# Nanobody variants against Gsl1287

The target is the Gsl1287 protein from Gloeobacterales.

Target sequence: MLQDPKTIRYYQRLSDTLVELWRRRYRSEELRLFSEGFITALRYGQELDPTQIMRLEQEIRGFLANSDNLEPPELRPQPEEERS

Starting nanobody, numbered sequentially along the chain: QVQLQESGGGLVQPGGSLRLSCAASGFEFDLYTMYWVRQAPEKGLEWVSTIRPFGGIVYYKDSVKGRFTVSRDNAKNTLYLQMNSLKPEDAAQYYCAKSEDPDYDGSRIILSDLYRGQGTQVTVSS

Every structure and binding outcome described here comes from computation, with no experimental measurement behind it.

## CDR2 and its surroundings

The first mutant changes Y to H at position 59, in CDR2, and scores below the starting design. Y59 rests against target P72, whereas the histidine version cannot be placed on the target reliably. The smaller, more polar ring may be a poorer partner for proline.

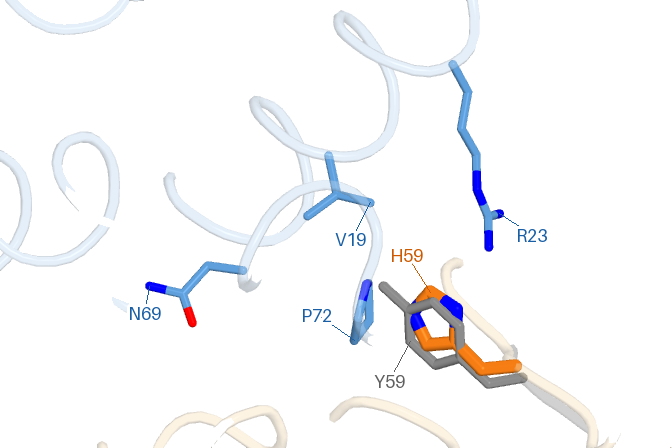
Y to H at position 59 near target V19, R23 and P72, with the old side chain gray, the new one orange and target residues blue. Dashes in these pictures mark polar contacts in a single prediction; a bond that most other predictions lack is treated as absent in the text.

The next mutant combines Y to E at position 35 (CDR1), Y to F at 59 (CDR2) and L to I at 111 (CDR3). Predicted binding is reduced. The original residues touch target L75, P72 and the R76–P77 segment, respectively. A charge beside the nonpolar L75 could be costly, but with no dependable pose and simultaneous edits, the cause stays open.

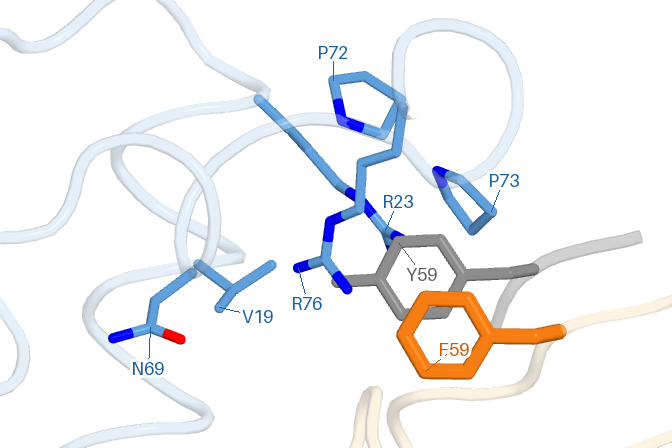
Y to F at position 59, with target V19, R23, P72 and P73.

Within CDR2, R to N at position 52, F to W at 54 and Y to L at 59 together give a large predicted loss. In the starting design, R52 hydrogen-bonds to target Q12 and S15 and forms a salt bridge with D16. Binder F54 lies against target Q12 and R13, and Y59 against target P72. The mutant's placement is too uncertain to show what survives, and the start remains the running best.

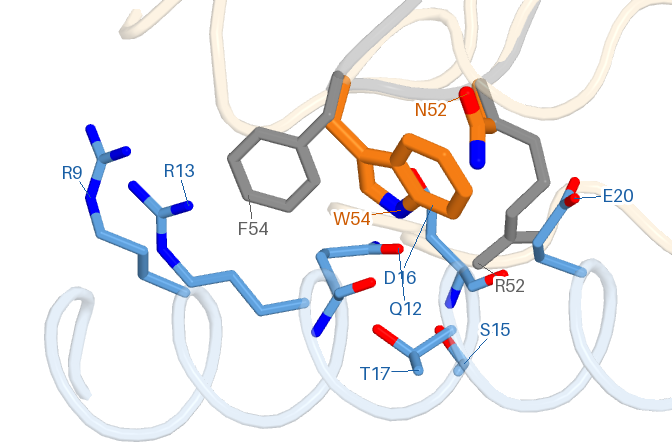
F to W at position 54 and R to N at 52, overlaid on the earlier design's pose beside target Q12, R13, S15 and D16.

## CDR3 and CDR2 against the target helices

With D to L at position 103, in CDR3, predicted binding is improved. The aspartate touches target Y11 and hydrogen-bonds to the L2 backbone, but holds its negative charge close to target E59. Leucine gives up that bond and packs against L2, Y11 and E59. Relief of repulsion and better nonpolar contact probably outweigh the missing bond. This mutant becomes the running best.

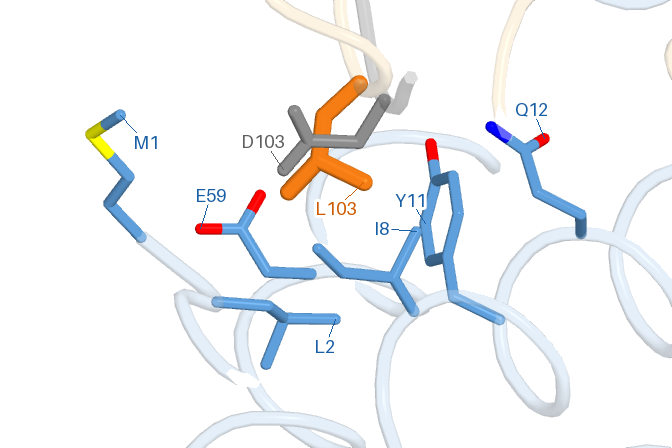
D to L at position 103, among target L2, I8, Y11 and E59.

A mutant carrying E to D at position 28 (CDR1), Y to L at 59 (CDR2) and D to A at 105 (CDR3) scores far below the running best. The shorter D28 no longer reaches target P5, L59 still meets target P72, and A105 loses a faint contact with target N69. The binder also shifts, parting its W47 from target E74 and its S107 from target D68. No single edit can be blamed.

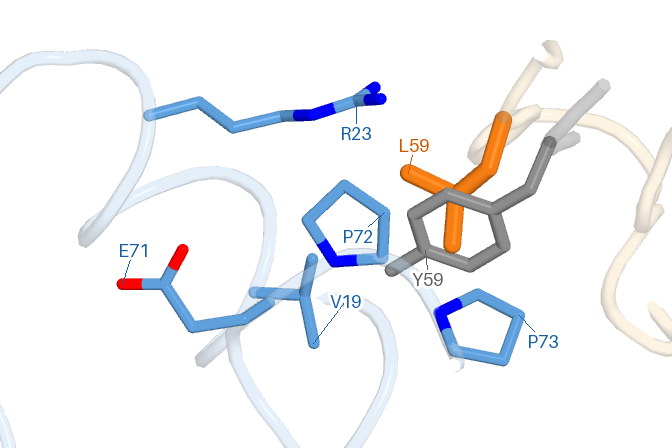
Y to L at position 59, beside target V19, R23 and P72.

Changing V to T at position 58, in CDR2, leaves predicted binding essentially unchanged. Either residue hydrogen-bonds to target R23 through its backbone, which likely explains why a side chain of similar size makes little difference. The running best keeps valine.

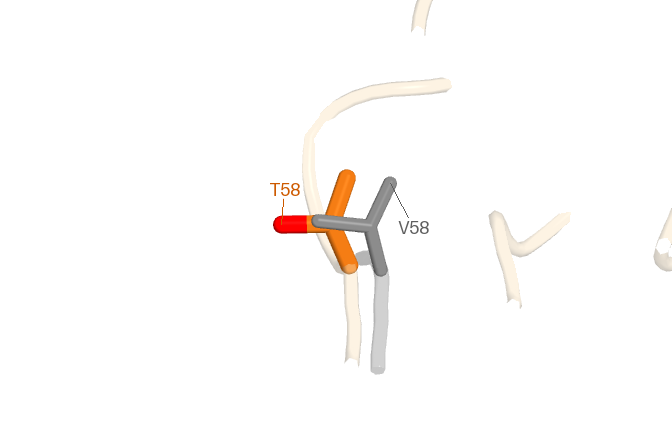
V to T at position 58, with no target residue close enough to be drawn.

Next come F to E at position 54 and V to R at 58, in CDR2, with L to W at 103 in CDR3. This mutant is predicted to bind more weakly. Position 54 trades target Q12 and R13 for packing and a backbone bond at D16, while R58 keeps the backbone bond to target R23. W103 exchanges target L2 for I8. Either an acid beside D16 or the bulk of tryptophan could be responsible.

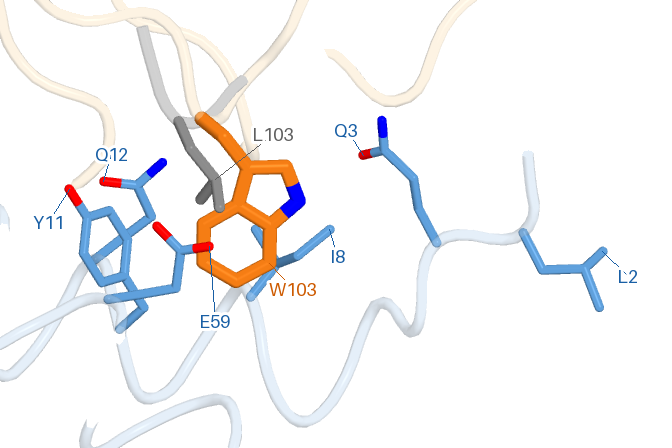
L to W at position 103, with target L2, I8, Y11 and E59.

On its own, R to N at position 52 in CDR2 greatly reduces predicted binding. Arginine's long, positive side chain pairs with target D16 while bonding to Q12 and S15. Short, neutral asparagine presumably cannot span this polar patch, and no reliable pose emerges. R52 stays.

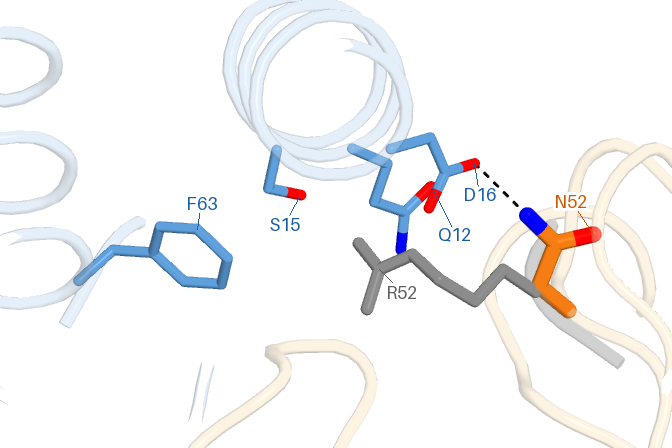
R to N at position 52, facing target Q12, S15 and D16.

## CDR1 and the flanks of CDR3

Combining D to E at position 30 (CDR1) with D to Y at 105 and I to R at 110 (both CDR3) yields a predicted gain. E30 preserves the salt bridge to target R9. Where D105 only grazes target N69, tyrosine lies against both N69 and P72. R110 loses isoleucine's contact with target P79 and finds no stable partner, while binder L103 now reaches target I8. The ring is a plausible contributor, though its effect is not isolated. All three edits are carried forward.

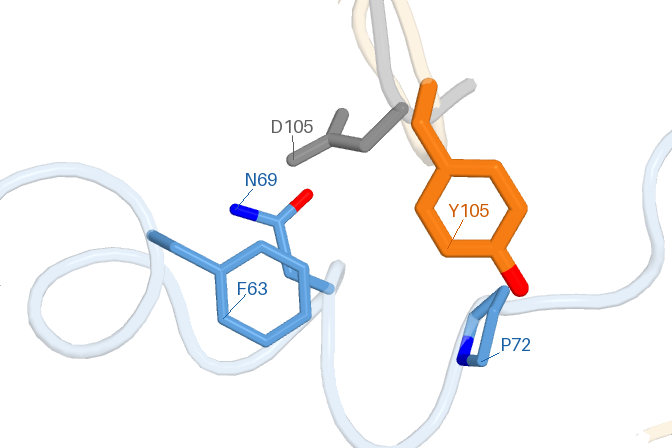
D to Y at position 105, near target F63, N69 and P72.

The following mutant has E to S at position 30 and L to W at 31, in CDR1, plus Y to R at 105 in CDR3. It scores below the running best. The salt bridge to target R9 gives way to a backbone hydrogen bond. W31 keeps target P5 and Q12 but loses leucine's packing against I8 and R9, and R105 leaves target P72 while bonding to N69 through its backbone. The pose moves too, so the cost may be shared.

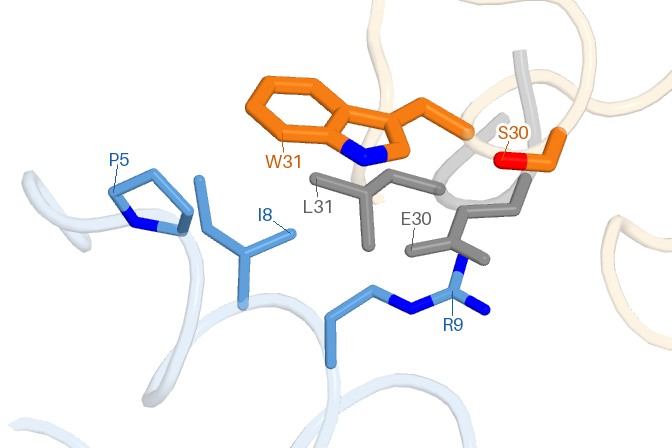
L to W at position 31 and E to S at 30, beside target P5, I8 and R9.

For D to Y at position 101, in CDR3, the result is a predicted loss. Tyrosine packs against target M1, which aspartate only brushes, but binder W47 loses target E74 and binder F54 loses target D16. Extra contact with a probably mobile chain end seems not to repay the disturbance elsewhere.

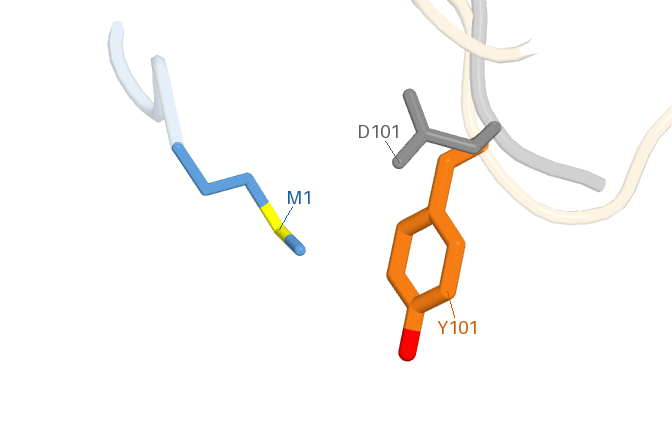
D to Y at position 101, next to target M1.

Predicted binding is sharply reduced when L to I at position 31 (CDR1) joins R to P at 110 and L to G at 111 (both CDR3). I31 loses target P5, position 110 has no lasting contact either way, and glycine removes the side chain that covers target R76 and P77. The binder shifts as well. Rigid proline beside flexible glycine may reshape the loop, compounding the lost packing. None of these edits is kept.

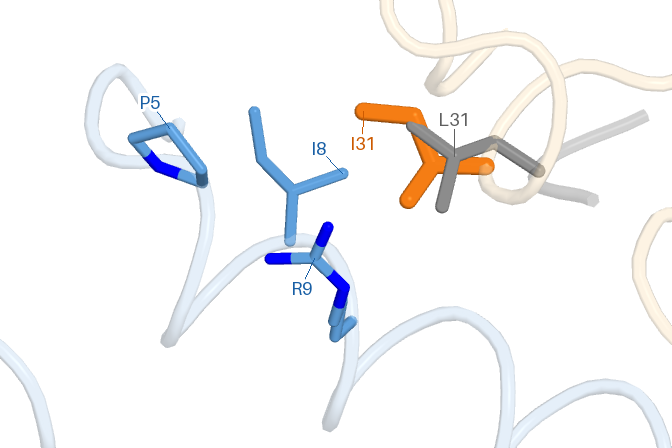
L to I at position 31, with target P5, I8 and R9.

## Around target Q12, D16 and P72

A mutant with E to D at position 30 (CDR1), F to S at 54 (CDR2) and L to I at 111 (CDR3) is predicted to bind more tightly. The restored D30 still pairs with target R9. Serine gives up the ring's contacts with target Q12 and R13 but adds a side-chain hydrogen bond to D16, and I111 holds target R76 while releasing P77. A small hydroxyl group may suit the acidic D16, although the edits are not tested separately here. All three enter the running best.

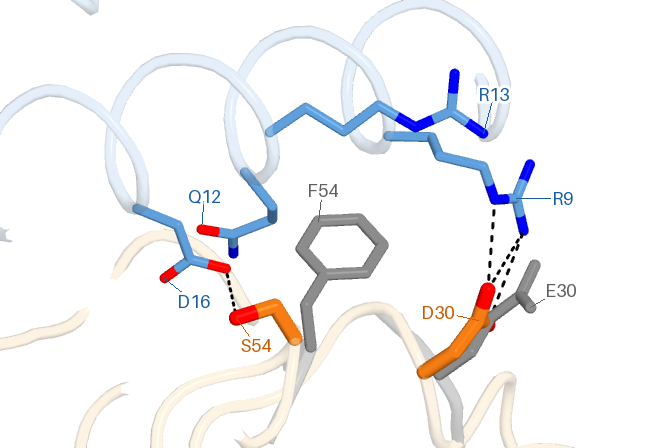
F to S at position 54 and E to D at 30, along target R9, Q12, R13 and D16.

The edit Y to F at position 105, in CDR3, scores about level with the running best. Both rings sit against target N69 and P72, suggesting that the hydroxyl adds little. Tyrosine is retained.

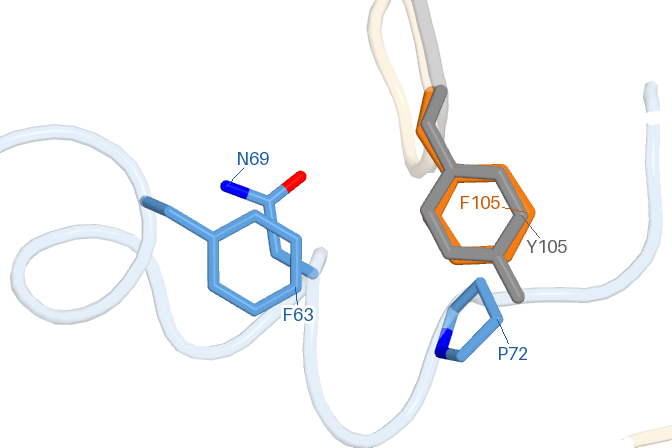
Y to F at position 105, beside target F63, N69 and P72.

Changing P to T at position 102, in CDR3, brings a large predicted loss. The backbone bond to target Q12 survives, but both this position and the neighboring L103 lose target I8. New hydrogen bonds from the loop to target E59 and N69 do not compensate. Proline probably supplies nonpolar surface while also holding the loop in shape.

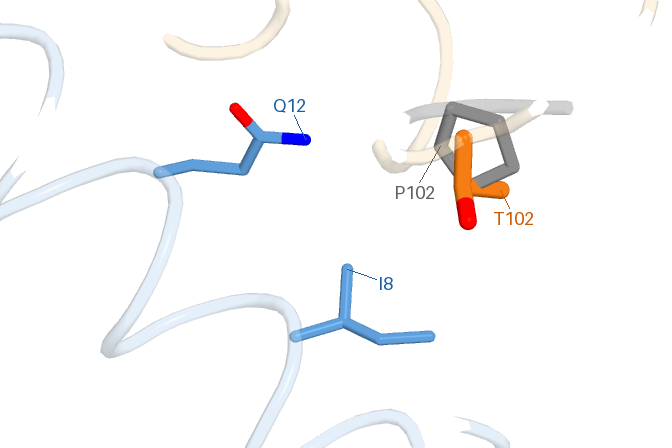
P to T at position 102, with target I8 and Q12.

With P to G at position 53, in CDR2, the nanobody is predicted to bind more weakly. Proline's contact with target Q12 disappears, as do the hydrogen bonds that binder R52 and P102 make to the same glutamine. Glycine's flexibility may loosen the whole arrangement around Q12. Both prolines stay in the running best.

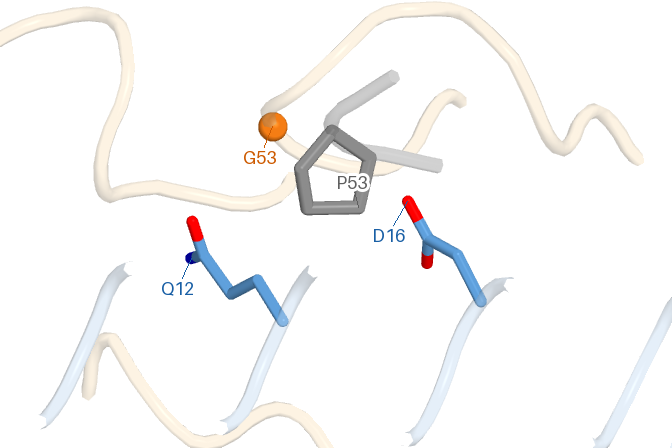
P to G at position 53, near target Q12 and D16.

## Along CDR3

Another mutant brings together G to S at position 56 (CDR2), L to I at 103 and Y to R at 105 (both CDR3). Predicted binding is reduced. Position 56 only skims target R23 in either form. I103 keeps target L2, I8 and Y11 but loses E59, and R105 leaves target N69 and P72 for a marginal contact with M1. Poorer CDR3 packing is a likely cause, though the contacts cannot assign it to one edit.

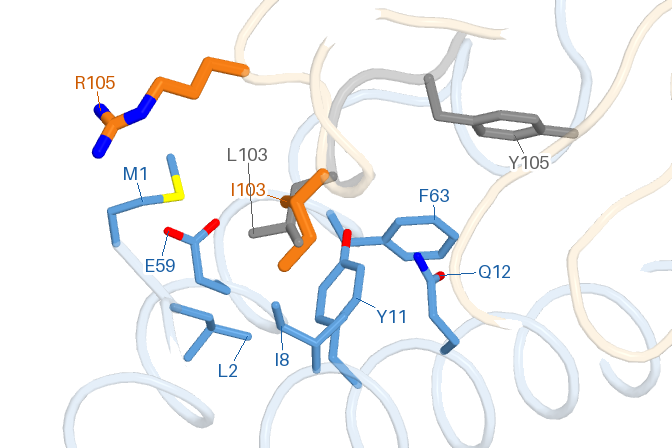
L to I at position 103 and Y to R at 105, with target M1, L2, I8, Y11 and E59.

The mutant with I to Q at position 111, in CDR3, scores far below the running best. Isoleucine leans on target R76, whereas glutamine only just reaches L75. Binder Y35 also loses target L75, and the salt bridge between binder K61 and target E74 breaks. A nonpolar side chain here appears to help seat this whole target loop.

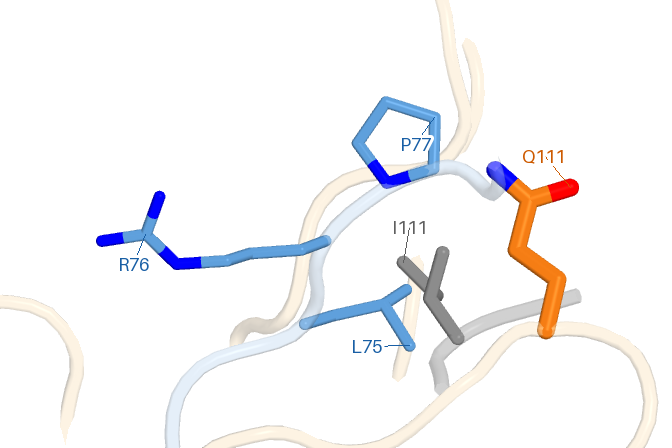
I to Q at position 111, beside target L75, R76 and P77.

## The whole interface

The best design overall differs from the start by F to S at position 54, D to L at 103, D to Y at 105, I to R at 110 and L to I at 111. It is predicted to bind far more tightly than the start, and its interface is modelled with confidence.

Final sequence: QVQLQESGGGLVQPGGSLRLSCAASGFEFDLYTMYWVRQAPEKGLEWVSTIRPSGGIVYYKDSVKGRFTVSRDNAKNTLYLQMNSLKPEDAAQYYCAKSEDPLYYGSRIRISDLYRGQGTQVTVSS

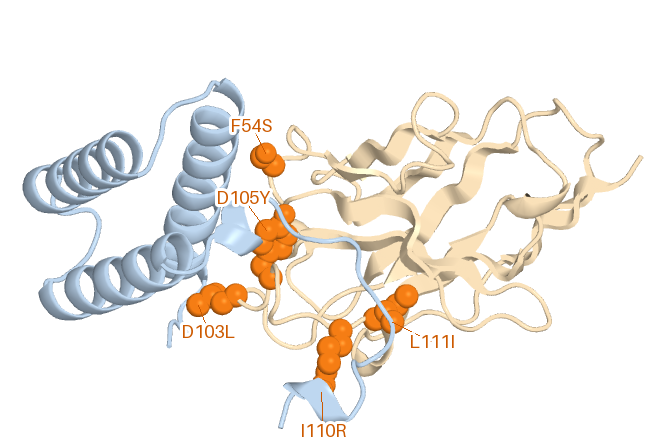
The final complex, with the target pale blue, the binder pale orange and side chains that differ from the start as orange spheres.

Along the target helix bearing R9, Q12, S15 and D16, the predictions favor matched polar partners. The clearest is arginine at binder position 52. An acid at 30, either D or E, pairs with target R9, and serine at 54 bonds to target D16, though support for these comes only from combined edits. Prolines at 53 and 102 are preferred around target Q12.

Elsewhere, the predictions favor nonpolar packing. Leucine at 103 suits the patch formed by target L2, I8, Y11 and E59, and leucine or isoleucine at 111 suits the loop around target R76. Tyrosine at 59 and an aromatic ring at 105 cover target P72, while leucine at 31 fits against target P5, I8 and R9. The preferences at 31 and 105 are less certain, since the losses there involve other edits too.

The predictions argue against an acid facing target E59, a short neutral replacement for binder R52, histidine at 59, a polar residue at 111 and removal of either proline. They also caution against bulk that gains a peripheral contact while disturbing established ones, as tyrosine does at binder position 101.